# Redesigning a nanobody against the antitoxin HicB, one trial at a time

The target is the antitoxin HicB from *Brevibacterium*.

Target sequence: MKRVIAAKAYRDGKWWTFEIPDLGMPTPSGSGATMKPVGQAKTASKVAQEAQDLAASWVDGDPDDFEVAVQFVLPERIELIQQRAEELEVRGRADLHEAAELRRQTVRGLLKGGVSQVDAATVLGLSRQRVQQLA

Starting nanobody, with residues numbered sequentially rather than by an antibody scheme: QVQLQESGGGLVQPGGSLRLSCAASGSVFSIRVRGWYRQVPGKERELVATITNRGSLGFADSARGRFTISRGNAKNTVYLQMNNLKPEDTAVYYCWSLSRKSRNGLTWGQGTQVTVSS

Every structure, contact and ranking described here was computed by a structure prediction model, and nothing was measured in a laboratory.

Trial 1. Three swaps were made to the starting nanobody: asparagine in place of Ser56, tryptophan in place of Phe59 and isoleucine in place of Ser102. The new version outperformed its parent in silico and became the parent sequence. Ser56, in the second binding loop (CDR2), had only grazed the target's Glu50, whereas Asn56 hydrogen-bonded to it. Phe59, also in CDR2, had made a backbone hydrogen bond to the target's Gln40. Trp59 kept that bond and also packed against Trp15 and Gln40. Residue 102, in CDR3, had no steady target contact before or after. The larger aromatic surface at 59 probably helped, though the three swaps were not separated.

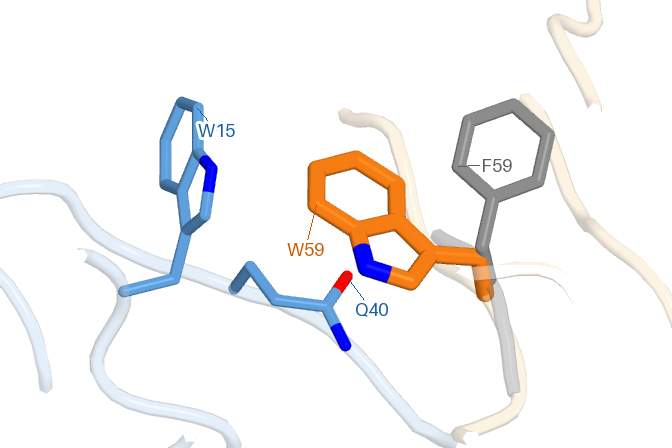
Tryptophan in place of the binder's Phe59, near target residues Trp15 and Gln40, with the old side chain in gray, the new one in orange and the target's residues in blue. Here and below, any dashes link polar atoms that lie close in one sampled model; the text follows the consensus of the predictions, so the two can differ.

Trial 2. Next came aspartate in place of Asn53 in CDR2, with arginine in place of Leu98 and glycine in place of Asn104, both in CDR3. Predicted binding was stronger, and all three swaps were carried forward. Asp53 kept the hydrogen bond to the target's Ser57 that Asn53 had made. Leu98 had packed on Met25 and Trp58; Arg98 gave up that packing for a side-chain hydrogen bond to the backbone of Trp58. Residue 104 touched nothing steadily in either version. Nearby, the binder's Arg32 exchanged hydrogen bonds to the backbones of Ser57 and Trp58 for one to the backbone of Gly61. A plausible reason for the gain is that arginine can hydrogen-bond where leucine cannot.

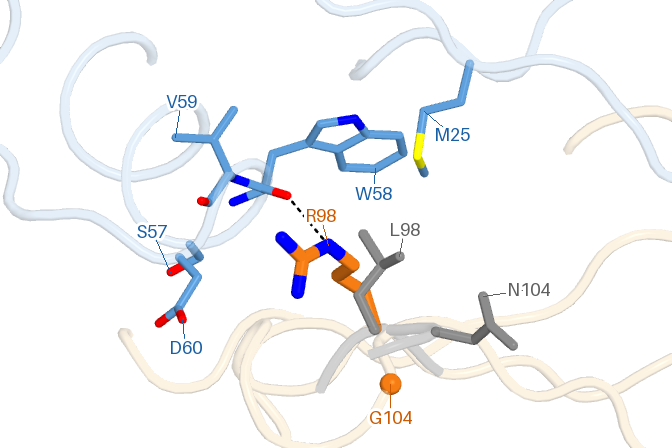
Arginine in place of the binder's Leu98 and glycine in place of Asn104, near target residues Met25, Ser57, Trp58, Val59 and Asp60.

Trial 3. Two swaps were tried: tyrosine in place of Val33 in CDR1 and phenylalanine in place of Gly58 in CDR2. The variant underperformed by a wide margin in silico, and the parent sequence stayed. In the parent, Val33 packed on the target's Ser57 and Trp58, while Gly58 lay lightly against Val38, Gly39 and Gln40. The variant could not be placed reliably, so its own contacts cannot be read. Both new side chains are much larger than the old ones, and lack of room at one or both positions may be the cause.

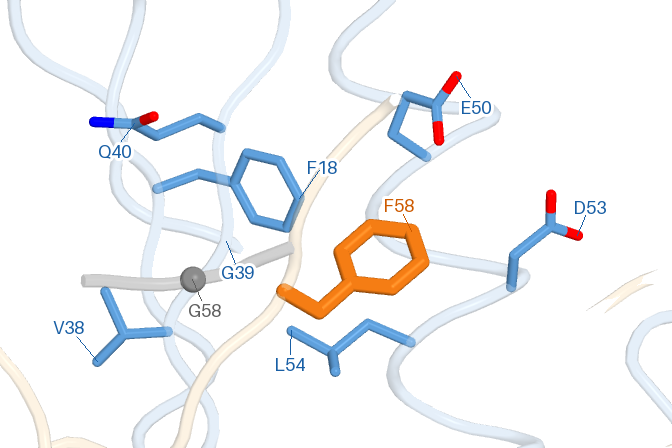
Phenylalanine in place of the binder's Gly58, near target residues Phe18, Val38, Gly39, Gln40, Glu50, Asp53 and Leu54.

Trial 4. Isoleucine in place of Val33 was paired with phenylalanine in place of Trp59. Predicted binding was weaker, and the parent was retained. Ile33 still packed on the target's Trp58 but no longer on Ser57. At 59, the packing on Trp15 and the backbone hydrogen bond to Gln40 both disappeared, leaving Phe59 in light contact with Thr17, Val38 and Gln40. Two contacts appeared elsewhere: the binder's Thr50 hydrogen-bonded to the backbone of Val38, and Leu106 packed on Met35. The smaller ring at 59 may account for some of the loss.

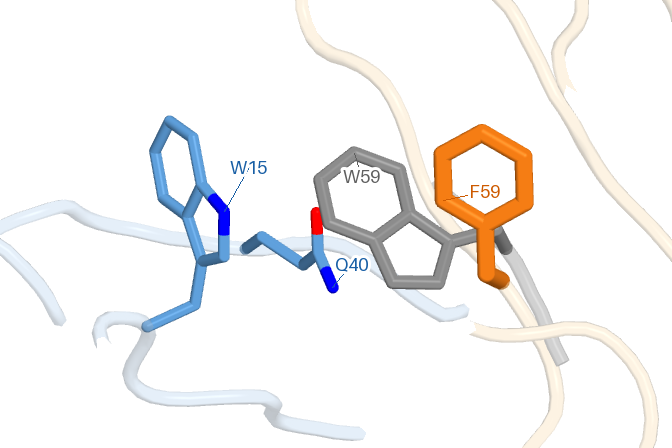
Phenylalanine in place of the binder's Trp59, near target residues Trp15 and Gln40.

Trial 5. This trial put leucine in place of Arg32 (CDR1), methionine in place of Trp59 (CDR2) and tyrosine in place of Trp96 (CDR3). It ranked far below the parent sequence, which was kept. Arg32 had formed a salt bridge with the target's Asp60, packed on Ser57 and Asp60, and hydrogen-bonded to the backbone of Gly61. Trp59 had covered Trp15 and Gln40, and Trp96 had packed on Met35 and Trp58. No trustworthy placement emerged for the variant. Leucine has no charge to pair with Asp60, which is one likely contributor among three.

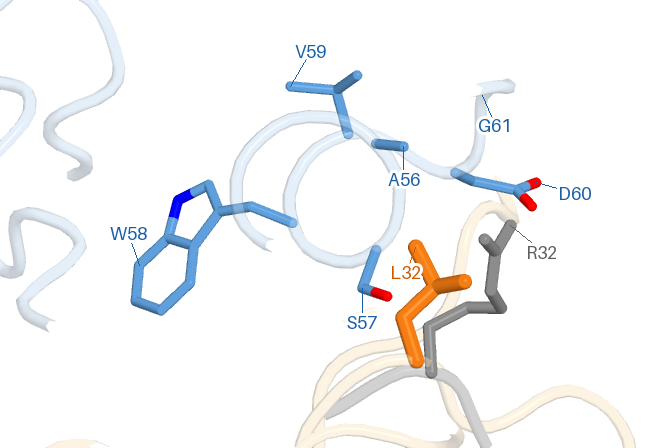
Leucine in place of the binder's Arg32, laid onto the earlier design's pose, near target residues Ala56, Ser57, Trp58, Val59, Asp60 and Gly61.

Trial 6. Serine replaced Gly58 in CDR2, and arginine replaced Lys101 in CDR3. In silico the pair fell far short of the parent, which remained in place. Gly58 had made only light contact with the target's Val38, Gly39 and Gln40, and the backbone of Lys101 had hydrogen-bonded to Asp60. The variant's position was too uncertain to compare contacts. The lysine-to-arginine swap preserves charge, and serine is small, so the parent's contacts do not explain so large a drop.

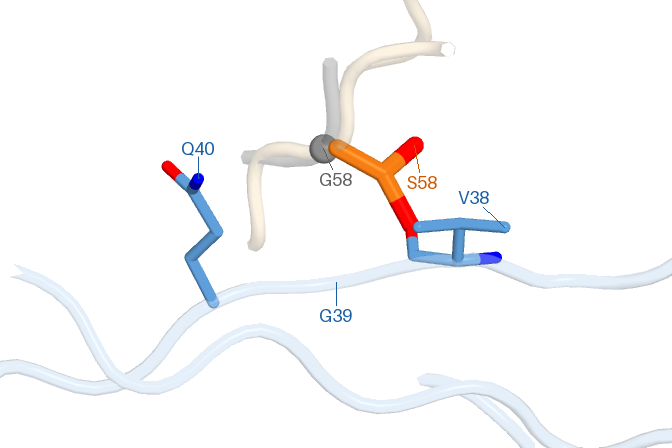
Serine in place of the binder's Gly58, near target residues Val38, Gly39 and Gln40.

Trial 7. Tryptophan in place of Arg32, methionine in place of Val33 and asparagine in place of Arg54 were tried together. Predicted binding was much weaker, so none was adopted. Arg32 had its salt bridge to the target's Asp60, and Arg54, in CDR2, had another to Asp53 along with packing on Pro63. Val33 had packed on Ser57 and Trp58. The model gave no dependable view of the replacements. Removing two positive charges that faced acidic residues is a reasonable explanation, although the change at 33 cannot be excluded.

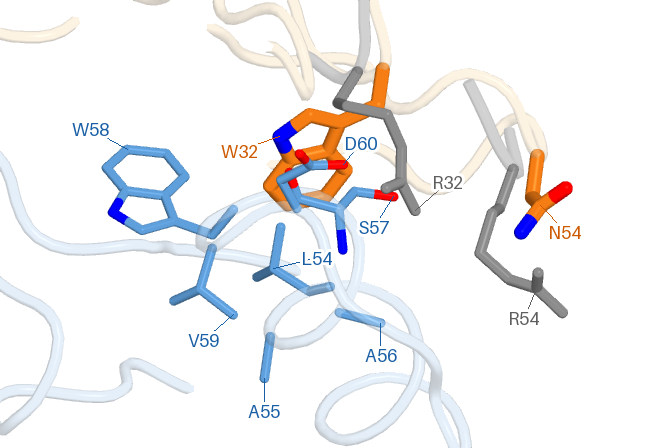
Tryptophan in place of the binder's Arg32 and asparagine in place of Arg54, laid onto the earlier design's pose, near target residues Leu54, Ala55, Ala56, Ser57, Trp58, Val59 and Asp60.

Trial 8. Here lysine took the place of both Arg32 and Arg98, and serine took the place of Arg54. The variant underperformed heavily in silico, and the parent sequence was unchanged. The contacts at stake were the salt bridges from Arg32 to the target's Asp60 and from Arg54 to Asp53, plus the side-chain hydrogen bond from Arg98 to the backbone of Trp58. What replaced them could not be resolved. Lysine keeps the positive charge but has fewer hydrogen-bonding groups than arginine, which may matter at 32 and 98; the loss of charge at 54 may matter as well.

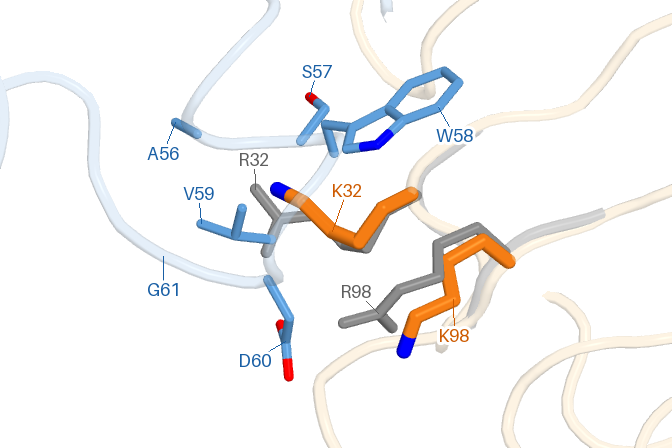
Lysine in place of the binder's Arg32 and Arg98, laid onto the earlier design's pose, near target residues Ala56, Ser57, Trp58, Val59, Asp60 and Gly61.

Trial 9. Two swaps followed: threonine in place of Arg34, at CDR1, and asparagine in place of Leu106, in CDR3. This version outperformed the parent in silico and replaced it. Neither original residue had a steady target contact. Thr34 made none either, but Asn106 packed on the target's Met25. Elsewhere, the binder's Glu44 gained hydrogen bonds to Thr27 and Ser29, and Asp61 gained one to Tyr10, while a backbone-to-backbone hydrogen bond between Leu57 and Gln40 was lost. The new contacts fit the improvement, but they do not show which swap produced it.

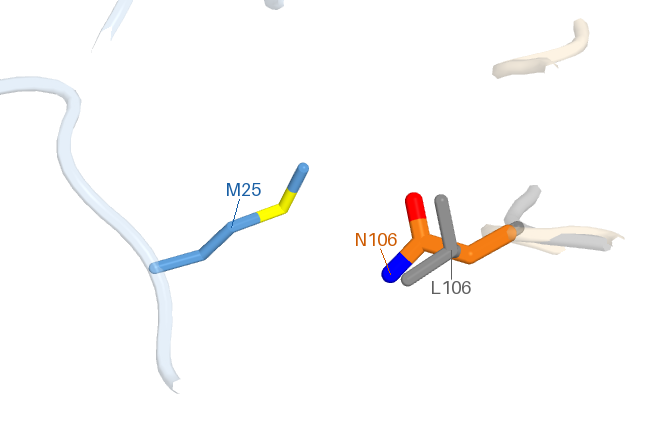
Asparagine in place of the binder's Leu106, near target residue Met25.

Trial 10. Serine in place of Phe29 (CDR1), tyrosine in place of Leu57 (CDR2) and glycine in place of Lys101 (CDR3) were combined. Predicted binding was weaker than the parent's, and the swaps were dropped. Residue 29 had no steady target contact in either version, and residue 57 stayed in light touch with the target's Gly39 and Gln40. Gly101 kept the backbone hydrogen bond to Asp60 but lost the packing there, as expected without a side chain. The binder's Asp61 also lost its contacts with Tyr10, and Arg64 its packing on Gly13.

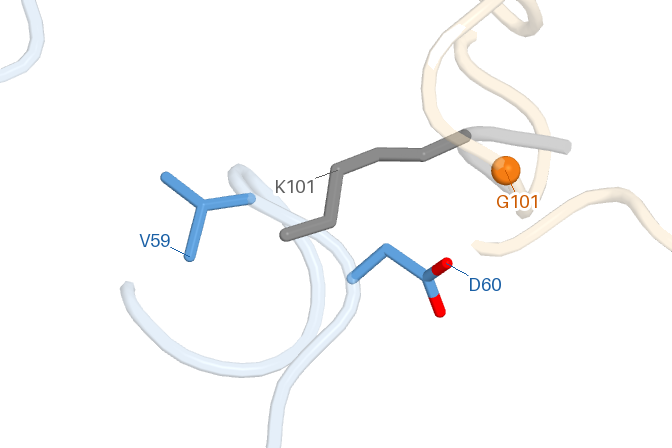
Glycine in place of the binder's Lys101, near target residues Val59 and Asp60.

Trial 11. Glutamine in place of Arg32, threonine in place of Asp53 and serine in place of Arg54 were tested as a set. The result was far worse in silico, leaving the parent as it was. Arg32 had its salt bridge to the target's Asp60, Asp53 its hydrogen bond to Ser57, and Arg54 its packing on Asp53 and Pro63 of the target. The replacements had no reliable pose. Glutamine is polar but uncharged, so it could not have kept the salt bridge, a likely part of the loss.

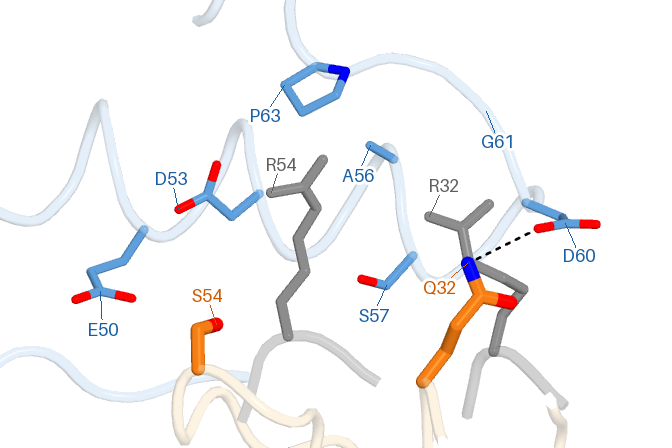
Glutamine in place of the binder's Arg32 and serine in place of Arg54, near target residues Glu50, Asp53, Ala56, Ser57, Asp60, Gly61 and Pro63.

Trial 12. Phenylalanine replaced both Trp59 and Arg98, and serine replaced Arg100 in CDR3. The variant ranked far below the parent sequence, which was retained. By this stage Arg98 packed on the target's Met25 and Trp58 as well as hydrogen-bonding to the backbone of Trp58; Arg100 packed on Asp60, and Trp59 on Trp15 and Gln40. The variant's binding position was not settled. Phenylalanine's side chain cannot make the hydrogen bond that Arg98 made, which may have contributed.

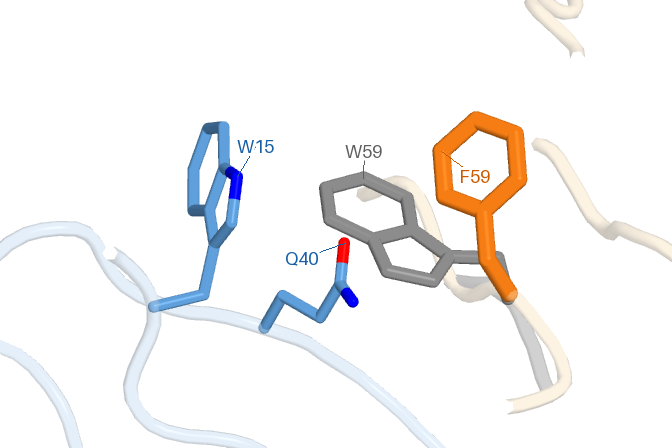
Phenylalanine in place of the binder's Trp59, near target residues Trp15 and Gln40.

Trial 13. Phenylalanine in place of Trp59 was paired this time with glycine in place of Lys101. Predicted binding was about level with the parent's, and the parent was kept. Phe59 packed on the target's Gln40 but lost Trp15 and the backbone hydrogen bond. Gly101 held its backbone hydrogen bond to Asp60 without the packing. In exchange, Leu57 regained a backbone-to-backbone hydrogen bond with Gln40, and the binder's Arg64 reached Thr17 while leaving Gly13. These gains may have offset the losses.

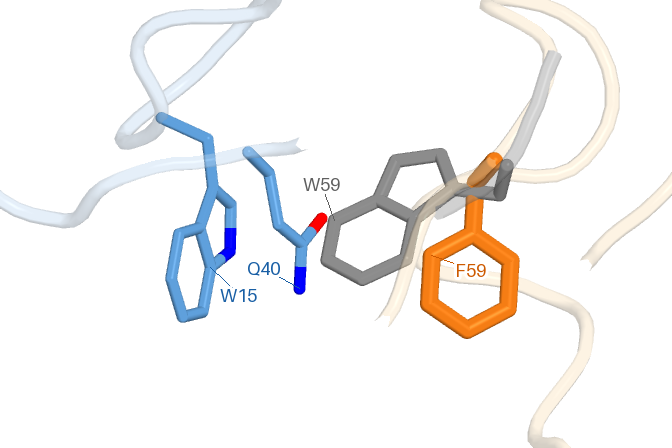
Phenylalanine in place of the binder's Trp59, near target residues Trp15 and Gln40.

Trial 14. The swaps were phenylalanine in place of Thr50, valine in place of Thr52 and phenylalanine in place of Trp96. Together they did far worse in silico, and the parent stood. Thr50 had brushed the target's Val38, and Thr52, in CDR2, had packed on Ser57. Trp96 had packed on Met25, Met35 and Trp58. The variant's contacts could not be determined. Phenylalanine offers less surface than tryptophan at 96 and much more bulk than threonine at 50, and either change could have hurt.

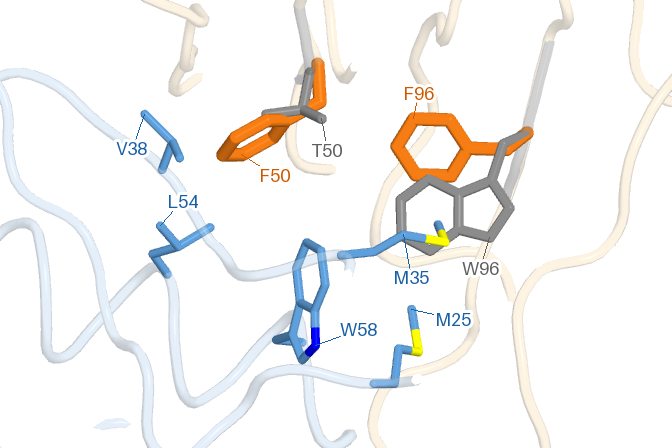
Phenylalanine in place of the binder's Trp96 and Thr50, laid onto the earlier design's pose, near target residues Met25, Met35, Val38, Leu54 and Trp58.

Trial 15. Aspartate in place of Arg54, asparagine in place of Gly58 and threonine in place of Arg100 came next. Predicted binding was much weaker, and the parent sequence was left alone. Arg54 had packed on the target's Asp53 and Pro63, Arg100 on Asp60, and Gly58 lightly on Val38, Gly39 and Gln40. No confident arrangement replaced these. Aspartate at 54 would put a negative charge near the target's own Asp53, so repulsion is a likely factor.

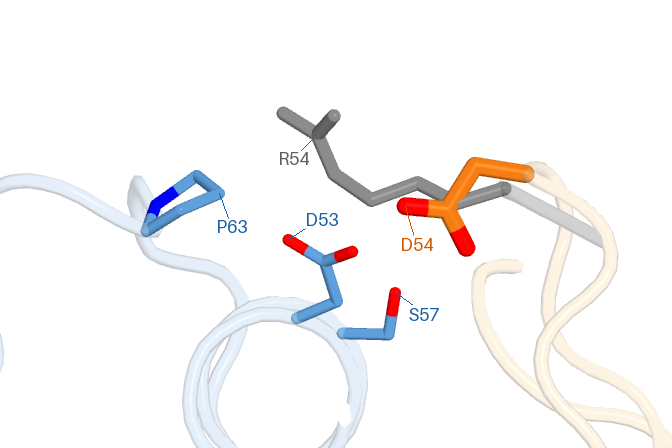
Aspartate in place of the binder's Arg54, laid onto the earlier design's pose, near target residues Asp53, Ser57 and Pro63.

Trial 16. Leucine was placed at both Gly58 and Arg100, and threonine in place of Asn106. The variant underperformed by a large margin in silico and was not adopted. Arg100 had packed on the target's Asp60, Asn106 on Met25, and Gly58 had rested lightly on Val38, Gly39 and Gln40. Once more the modelled position was too doubtful to interpret. Leucine is bulkier than glycine and, unlike arginine, carries no charge to suit Asp60; either difference could have contributed.

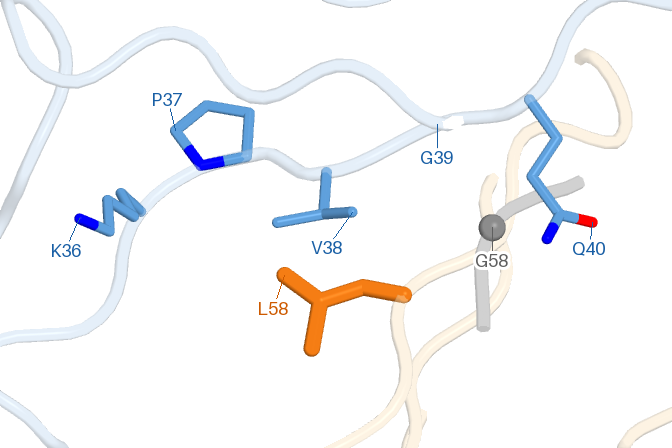
Leucine in place of the binder's Gly58, near target residues Lys36, Pro37, Val38, Gly39 and Gln40.

The best design overall was therefore the version from trial 9, which carries the swaps of trials 1, 2 and 9. It ranked far better than the starting nanobody, although its predicted interface is only moderately confident.

Final sequence: QVQLQESGGGLVQPGGSLRLSCAASGSVFSIRVTGWYRQVPGKERELVATITDRGNLGWADSARGRFTISRGNAKNTVYLQMNNLKPEDTAVYYCWSRSRKIRGGNTWGQGTQVTVSS

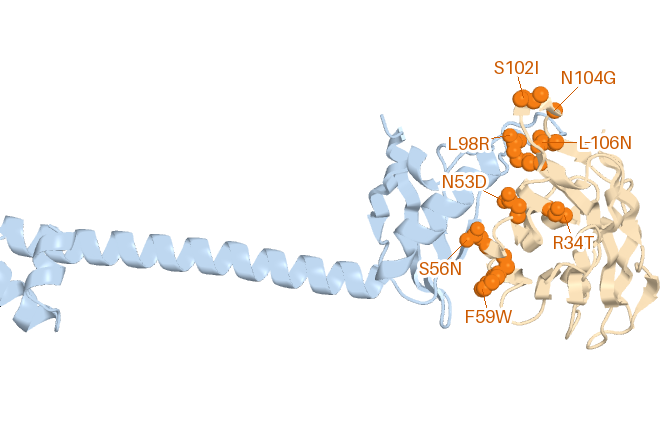
The whole final complex, with the target in pale blue, the binder in pale orange and the side chains that differ from the start shown as orange spheres.

What this target wants, as far as the predictions show, is a binder that meets two kinds of surface. One is acidic, with Glu50, Asp53 and Asp60 near the binding loops. The predictions favor arginine at 32, 54 and 100: every replacement tried there, including lysine at 32, came in a group that fell far behind. Asn56 suits Glu50, and Asp53 of the binder suits Ser57. The other surface is greasy and aromatic, formed by Met25, Met35, Trp58 and Trp15. Trp96 fits it well, and neither tyrosine nor phenylalanine appeared there in a successful group. Arg98 serves both needs, packing on Met25 and Trp58 while hydrogen-bonding to the latter's backbone. Tryptophan at 59 is favored but not essential, since phenylalanine once held level.

The predictions also advise keeping Val33 and leaving Gly58 bare, because serine, asparagine, leucine and phenylalanine at 58 all appeared in groups that did far worse. Above all, avoid removing positive charge opposite the acidic residues or adding negative charge there. Most swaps were tested in combination, so these are preferences for each position, not proven individual effects.